# Nanobody mutations against a sea krait phospholipase A2

The target was basic phospholipase A2 cPm05 from the sea krait Laticauda semifasciata.

Target sequence: NLVQFTYLIQCANKGSRASYHYADYGCYCGAGGSGTPVDELDRCCKVHDDCYGEAEKMGCYPKLTMYNYYCGTEGPYCNTKTDCQRYVCACDLQAAKCFARSPYNNKNYNIDTSKRCK

The site took in the target's N-terminal helix, a second short helix and neighbouring loops. The binder was a nanobody of 123 residues.

Starting sequence: EVQLLESGGGEVQPGGSLRLSCAASGFTIKYYWLSWYRQAPGKQREWVSTILNDGKIKYAESVKGRFTISRDNAKNTLYLQMSSLRAEDTAVYYCAKWDFRSPRDIIGVLLYWGQGTLVTVKP

Predicted starting complex, target first:
Amino acid sequence: NLVQFTYLIQCANKGSRASYHYADYGCYCGAGGSGTPVDELDRCCKVHDDCYGEAEKMGCYPKLTMYNYYCGTEGPYCNTKTDCQRYVCACDLQAAKCFARSPYNNKNYNIDTSKRCK
Amino acid sequence: EVQLLESGGGEVQPGGSLRLSCAASGFTIKYYWLSWYRQAPGKQREWVSTILNDGKIKYAESVKGRFTISRDNAKNTLYLQMSSLRAEDTAVYYCAKWDFRSPRDIIGVLLYWGQGTLVTVKP
């Protein structure tokens, strides 16, 4: 669920950047959005939004479903068995890793999406 | 300041019914997503049902058709009516409030949990 996603983000960043920095970034980091992603990090978020969209089409509830995960020395893992739990955990894990490797541009935090995300 | 107090748990025979209540204080329930989760001994906590701030309702597949989530905004109370109970429904049931202001908030989200109420379905 969304709380677990927050912990996966923190695990992948190893505490170097608080999760709220990703909560309102670019056009797609936050709840769904529109337009062209403004940078690499914003593209991570668009991919994650699309991944959640696919999970919902499968009959899953990605924001609500709890999955089993671990934060190890090499980063986060999914350890879960059901199709929905596995798919949703994979969406979140992919995004958390994508965030950790992407440059963060402070100018793209909290942008005017009504003007810039057409 | 946010408080959630579950009640209505107990022992019941298979096929029986219970109604759980979650009295909320420190916030107005109508503006937030509210959920029921449950945790069986030795298992990961699992999602049961959610009522969104706009009144839309979602159920986990395992409870669909047997459980009904509802709220009473005047009493600031969330309910879970459970029927056709099975042994696998035995768990501690938790009321939860989502800590976000809009559907766009998907990162940095927190849940506020109640203390839980035990439901035991006898074999």
């Amino acid at each position: 669920n969304l709380v677990q996603f927050t912990y996966l983000i923190q695990c992948a960043n190893k505490g170097s950047r608080a999760s709220y920095h990703y909560a309102d970034y670019g056009c797609y980091c936050g709840a769904g959005g529109s337009g062209t992603p403004v940078d690499e990090l914003d593209r991570c978020c668009k991919v994650h939004d699309d991944c959640y969209g696919e999970a919902e089409k499968m009959g899953c509830y990605p924001k609500l479903t709890m999955y089993n995960y671990y934060c190890g020395t090499e980063g986060p893992y999914c350890n879960t068995k059901t199709d929905c739990q596995r798919y949703v955990c994979a969406c979140d894990l992919q995004a958390a890793k994508c965030f950790a490797r992407s440059p963060y541009n402070n100018k793209n935090y909290n942008i005017d999406t009504s003007k810039r995300c057409k | 300041e946010v408080q959630l107090l579950e009640s209505g748990g107990g022992e019941v025979q298979p096929g029986g019914s219970l109604r759980l209540s979650c009295a909320a204080s420190g916030f107005t329930i109508k503006y937030y997503w509210l959920s029921w989760y449950r945790q069986a001994p030795g298992k990961q906590r699992e999602w049961v049902s959610t009522i969104l701030n706009d009144g839309k309702i979602k159920y986990a597949e395992s409870v669909k058709g047997r459980f009904t989530i509802s709220r009473d905004n005047a009493k600031n109370t969330l309910y879970l009516q459970m029927s056709s109970l099975r042994a696998e429904d035995t768990a501690v049931y938790y009321c939860a409030k989502w800590d976000f202001r809009s559907p766009r908030d998907i990162i940095g989200v927190l849940l506020y949990w109640g203390q839980g109420t035990l439901v035991t379905v006898k074999p």

At the start, the binder's CDR3 lay against both helices, while framework, CDR1 and CDR2 residues met the loop carrying target Tyr61, Leu64 and Met66. Numbering is sequential along each chain and follows no antibody scheme. Each design was compared with the reference, the best design up to that point. All structures and outcomes were computed, and none was measured in an assay.

## Design 1

With arginine 104 to proline and isoleucine 107 to threonine in CDR3, the binder was predicted to grip the target far worse. Arg104 had hydrogen bonded to the backbone of target Ala31 and Gly32, and Ile107 had nestled among target Phe5, Ile9, Ser19, Tyr22 and Ala23. The variant could not be placed reliably. Proline lacks a backbone hydrogen donor and threonine offers less nonpolar surface, so either could have been responsible.

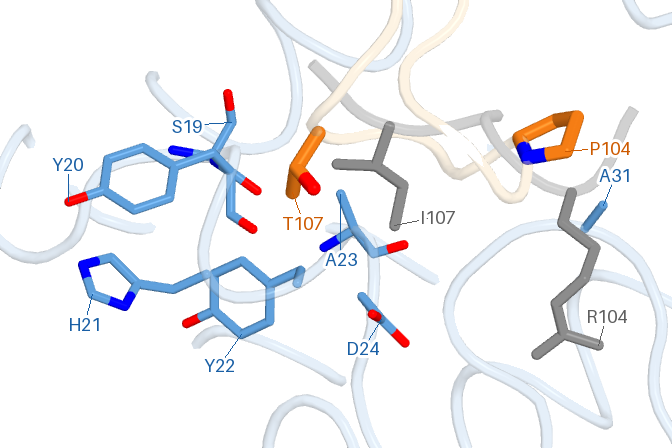
Arginine 104 to proline and isoleucine 107 to threonine, overlaid on the reference pose, with old side chains gray, new ones orange and target residues, including Ser19, Tyr22 and Ala31, blue. Here and below, any dashes link polar atoms that lie close in one sampled model; the description keeps to bonds found in a majority of the models.

## Design 2

The CDR3 variant with isoleucine 107 to glutamine and leucine 110 to threonine was predicted to associate more readily, and became the reference. Gln107 left the isoleucine's largely nonpolar niche to lie against target Tyr20, while position 110 still only grazed target Val3. Binder Val109 gained contact with that valine, but Arg104 lost its backbone bond to target Ala31, and Ile106 came away from target Leu2 and Gly30. This mixed exchange did not clearly explain the gain.

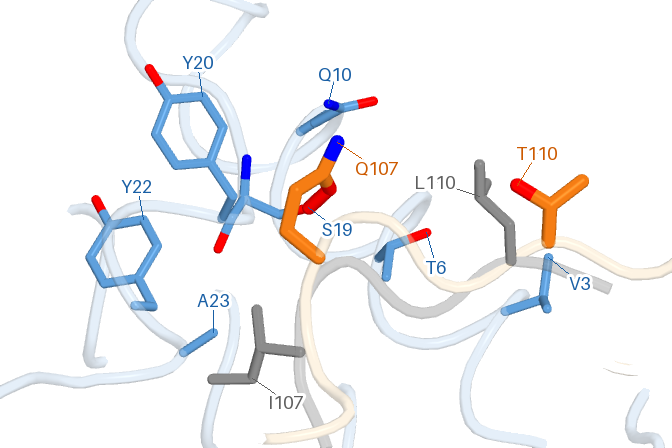
Isoleucine 107 to glutamine and leucine 110 to threonine, with target Val3, Thr6 and Tyr20.

## Design 3

The variant with tyrosine 59 to asparagine in CDR2 and arginine 104 to tyrosine was computed to bind less strongly. Position 59 brushed target Tyr61 before and after. Tyr104 stayed near target Ala23 and Ala31 but lacked the arginine's faint contact with Asp24, so a weak charge attraction may have been lost.

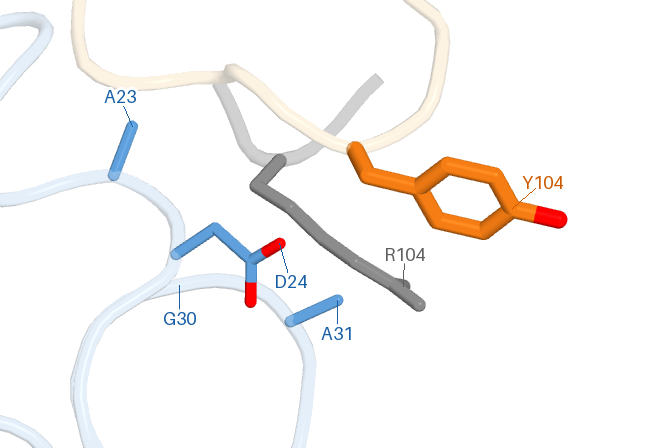
Arginine 104 to tyrosine, with target Ala23, Asp24 and Ala31.

## Design 4

Threonine 50 to valine in CDR2 and valine 109 to tyrosine in CDR3 were predicted to strongly disfavor complex formation. Thr50 had rested on target Leu64, and Val109 on target Leu2 and Val3. No dependable pose emerged. Tyrosine may have been too bulky beside the helix, though its effect was not separated from that of Val50.

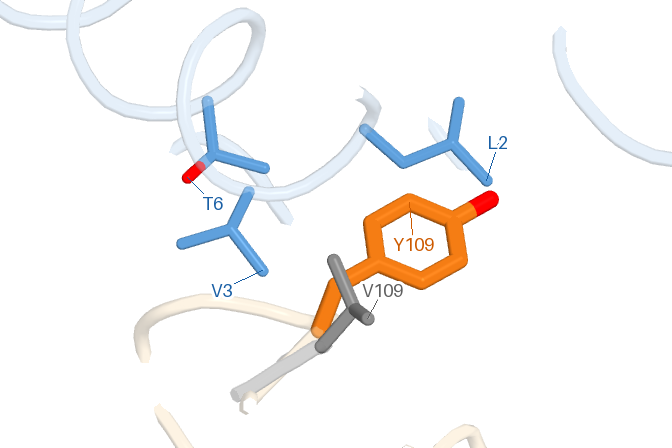
Valine 109 to tyrosine, with target Leu2, Val3 and Thr6.

## Design 5

With tryptophan 33 to asparagine in CDR1 and tryptophan 98 to valine in CDR3, the binder was expected to bind much less tightly. Both rings had pressed against target Leu64, and Trp98 also against target Asn1. The variant's placement was uncertain, plausibly because the smaller side chains could not cover the leucine.

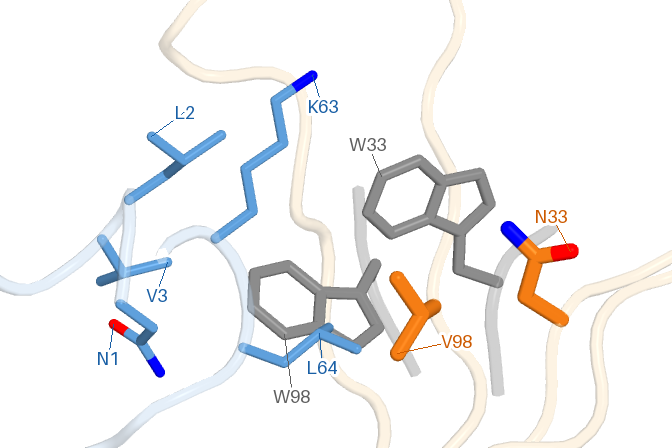
Tryptophan 33 to asparagine and tryptophan 98 to valine, with target Asn1, Lys63 and Leu64.

## Design 6

With lysine 58 to tryptophan in CDR2 and leucine 111 to isoleucine in CDR3, the modelled complex seemed far more loosely bound. Lys58 had lain along target Tyr61, and Leu111 against target Val3. No convincing arrangement was found. Either the large ring or the shifted branch point may have fitted poorly.

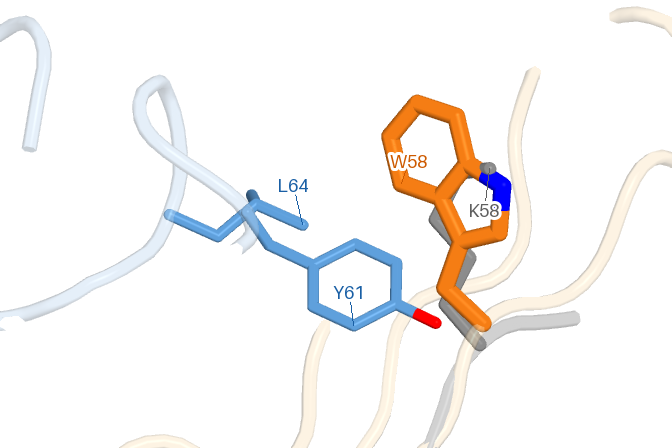
Lysine 58 to tryptophan, with target Tyr61 and Leu64.

## Design 7

With tryptophan 98 to arginine and leucine 111 to glutamate, the predicted grip on the target was far worse. The original side chains had covered target Asn1, Leu64 and Val3, and the variant had no trustworthy pose. Burying charged groups against this mostly nonpolar surface was probably costly.

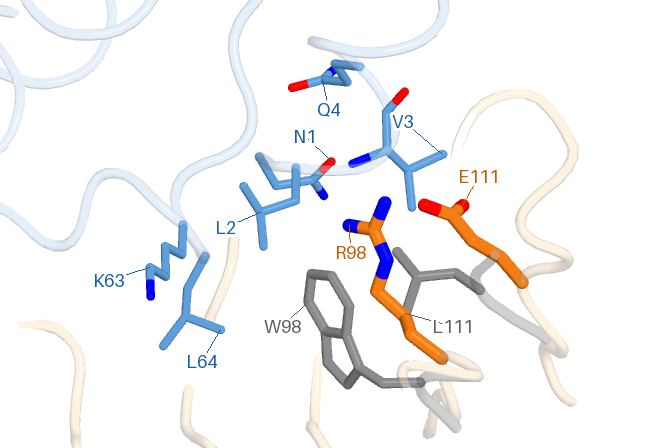
Tryptophan 98 to arginine and leucine 111 to glutamate, overlaid on the reference pose, with target Asn1, Val3 and Leu64.

## Design 8

The CDR3 variant with serine 102 to phenylalanine and leucine 111 to lysine was predicted to associate much less readily. The binder sat differently: Phe102 met target Cys78, where the serine had had no stable partner, and position 111 traded target Val3 for a salt bridge with target Glu54. These contacts apparently did not make up for the original fit.

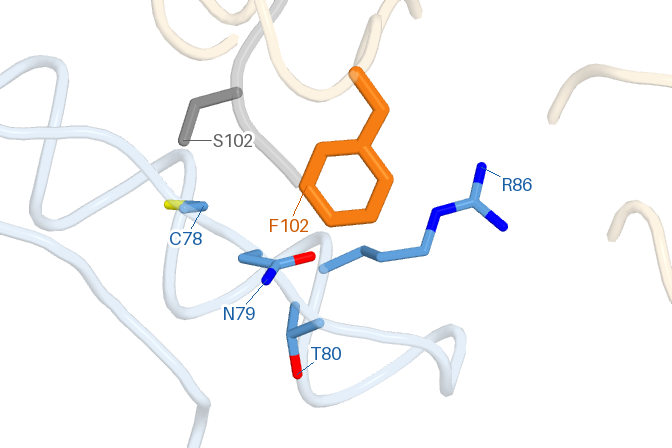
Serine 102 to phenylalanine, with the reference binder overlaid on the new pose near target Cys78, Asn79 and Arg86.

## Design 9

The arginine 104 to methionine variant was computed to bind less strongly. Arg104 had only skimmed target Ala23, Asp24 and Ala31, and Met104 made no lasting contact. This single mutation suggested that the arginine mattered despite its light touch, perhaps through attraction to Asp24, which would also fit designs 1 and 3.

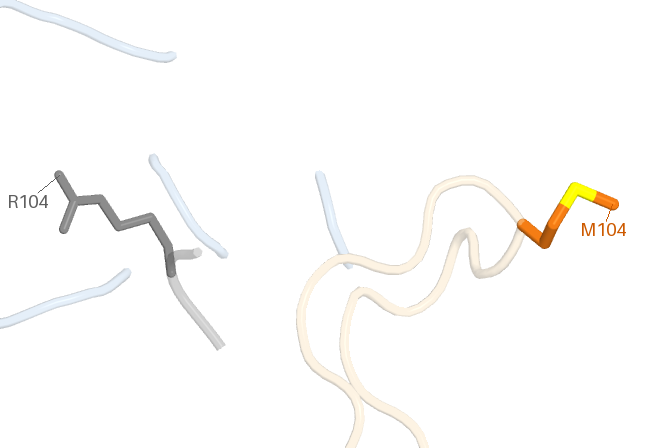
Arginine 104 to methionine, with the reference binder overlaid on the new pose and no target residue close enough to draw.

## Design 10

Tryptophan 98 to phenylalanine and isoleucine 106 to leucine, both in CDR3, were predicted to heavily disfavor complex formation. Trp98 had contacted target Asn1 and Leu64, while Ile106 had just reached target Ser19 and Ala23. Although both mutations were conservative, the variant could not be positioned with confidence, suggesting that size or shape mattered beyond hydrophobicity.

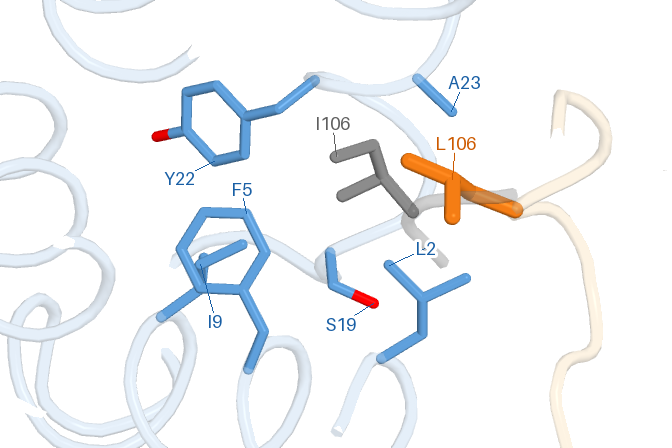
Isoleucine 106 to leucine, with target Phe5, Ser19 and Ala23.

## Design 11

With lysine 58 to leucine and glycine 108 to tryptophan, the binder was expected to bind more tightly, and it became the reference. Leu58 kept the contact with target Tyr61. In CDR3, Gly108 had lacked a steady partner, whereas Trp108 spanned target Leu2, Thr6, Ser19, Tyr20 and Ala23. Binder Gln107 also gained a hydrogen bond to target Thr6. Filling the space between the helices was a likely source of the gain, though Leu58 may have contributed.

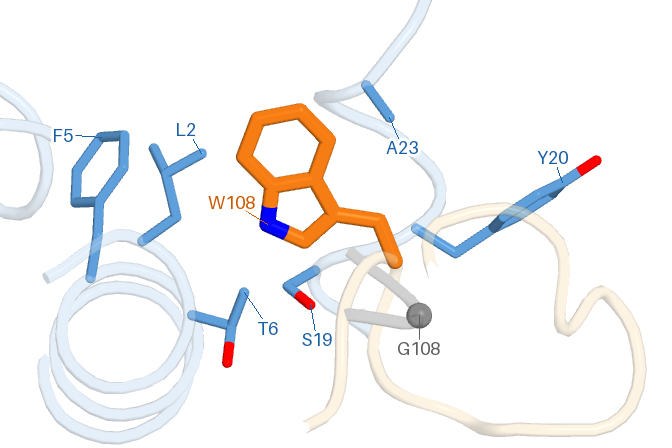
Glycine 108 to tryptophan, with target Leu2, Thr6, Ser19, Tyr20 and Ala23.

## Design 12

With leucine 58 to isoleucine and phenylalanine 100 to leucine, the modelled complex seemed more loosely bound. Ile58 still met target Tyr61, but Leu100 in CDR3 scarcely reached target Leu2, where the ring had rested. Binder Pro103 and Ile106 gained contacts around the second helix. These apparently failed to offset other losses: the Gln107 bond to target Thr6, and the packing of Trp108 with target Ser19 and Val109 with target Val3.

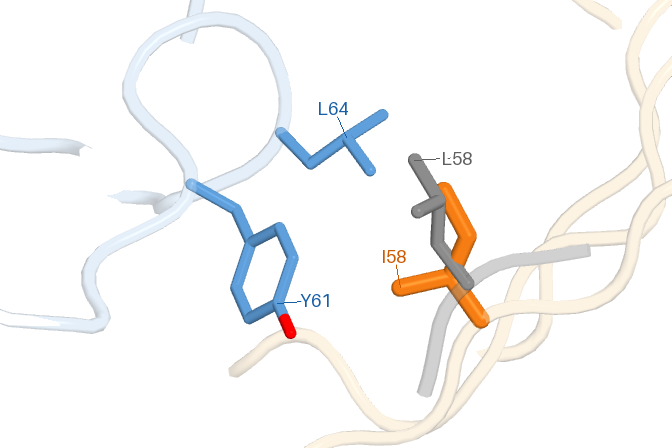
Leucine 58 to isoleucine, with target Tyr61 and Leu64.

## Design 13

With tryptophan 98 to phenylalanine and tryptophan 108 to glycine, the binder was predicted to grip the target far worse. Phe98 kept target Leu64 but lost Asn1, and Gly108 gave up the packing across both helices. The pose shifted, and Gln107 lost its bond to target Thr6. Binder Trp33 reached target Lys63 and Arg104 formed a salt bridge with target Asp24, seemingly too little to replace two indole rings.

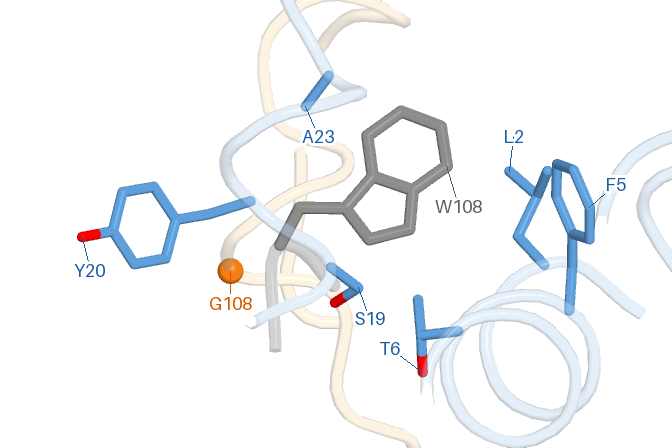
Tryptophan 108 to glycine, with target Leu2, Thr6, Ser19 and Ala23.

## Design 14

The CDR3 variant with phenylalanine 100 to threonine and proline 103 to leucine was predicted to associate much less readily. Phe100 had leaned on target Leu2 and Pro103 had grazed target Tyr20, but neither replacement held a contact. Binder Trp108 also lost target Leu2 and Ala23, and Gln107 its bond to target Thr6. The ring, the rigid proline or both may have supported the loop's shape.

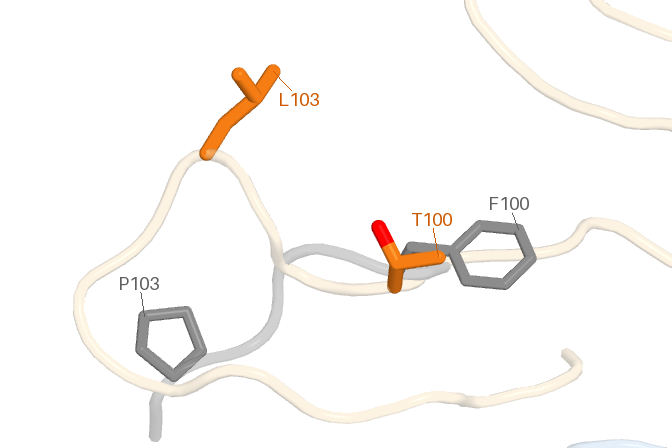
Phenylalanine 100 to threonine and proline 103 to leucine, with the reference binder overlaid on the new pose and no target residue close enough to draw.

## Design 15

The isoleucine 106 to glutamine variant was computed to bind more strongly, and became the reference. Ile106 had shared a backbone hydrogen bond with target Ser19, whereas Gln106 only brushed target Ala18, Ser19 and Tyr20. Binder Trp108 exchanged target Leu2 for Phe5. The gain belonged to this one mutation but may have been indirect, through better seating of the tryptophan.

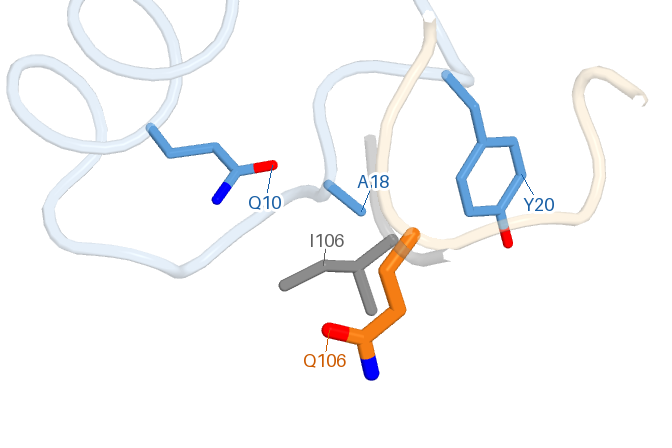
Isoleucine 106 to glutamine, with target Gln10, Ala18 and Tyr20.

## Design 16

Tryptophan 33 to phenylalanine and threonine 110 to tryptophan were predicted to strongly disfavor complex formation. Phe33 lost the contact with target Leu64, and Trp110 only skimmed target Val3 and Tyr7. Binder Gln106 and Trp108 settled against target Tyr20, but Trp108 lost target Phe5 and its backbone hydrogen bond with target Ser19. Both the smaller ring and a disturbed CDR3 may have contributed.

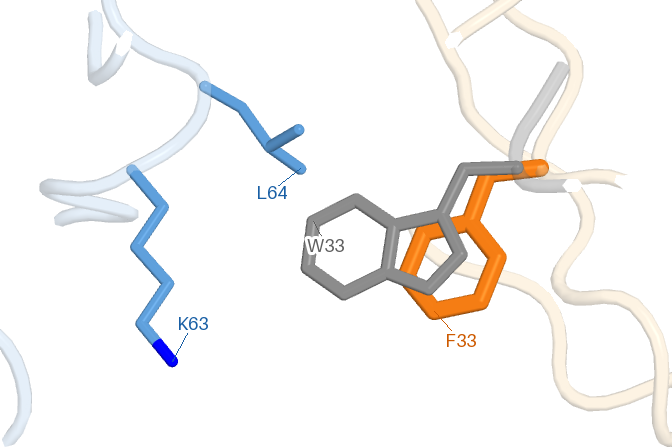
Tryptophan 33 to phenylalanine, with target Lys63 and Leu64.

## The resulting binder

Design 15 was the best overall, with a confidently modelled interface and far better predicted binding than the start. It carried Gln107 and Thr110 from design 2, Leu58 and Trp108 from design 11, and Gln106.

Final sequence: EVQLLESGGGEVQPGGSLRLSCAASGFTIKYYWLSWYRQAPGKQREWVSTILNDGKILYAESVKGRFTISRDNAKNTLYLQMSSLRAEDTAVYYCAKWDFRSPRDQQWVTLYWGQGTLVTVKP

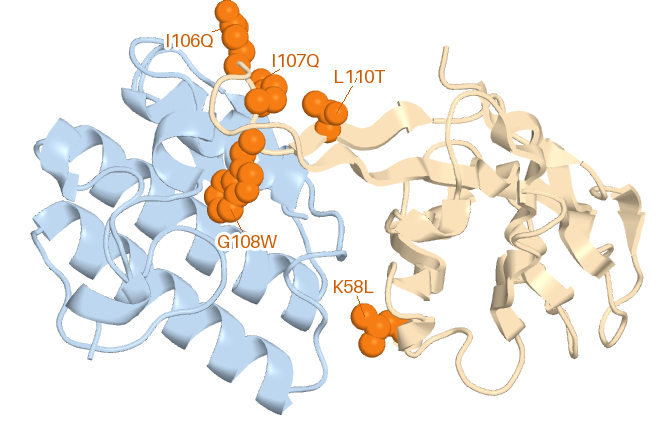
The whole final complex, with the target pale blue, the binder pale orange and side chains that differ from the start as orange spheres.

## What the target wanted

Around target Leu64, the predictions favored large aromatic side chains, supplied by binder Trp33, Trp47 and Trp98 alongside the small Thr50. Every design replacing Trp33 or Trp98 fared far worse, even with phenylalanine, though each carried a second mutation. Binder Tyr37, never varied, hydrogen bonded to target Asn1 and the Leu64 backbone. Target Tyr61 took packing from binder Leu58 and a hydrogen bond from binder Lys64.

At the helices, the predictions favored a large ring with polar neighbours. Binder Trp108 lay against target Phe5, Thr6, Ser19 and Ala23, Gln107 hydrogen bonded to target Thr6, Gln10 and Ser19, and glutamine outperformed isoleucine at 106. The binder's nonpolar Phe100, Val109 and Leu111 covered target Leu2 and Val3, and Arg104 appeared worth keeping.

On the evidence of paired mutations, the predictions argued against charges at binder positions 98 and 111, smaller side chains at 33, 98 and 100, and bulky rings at 58, 109 and 110.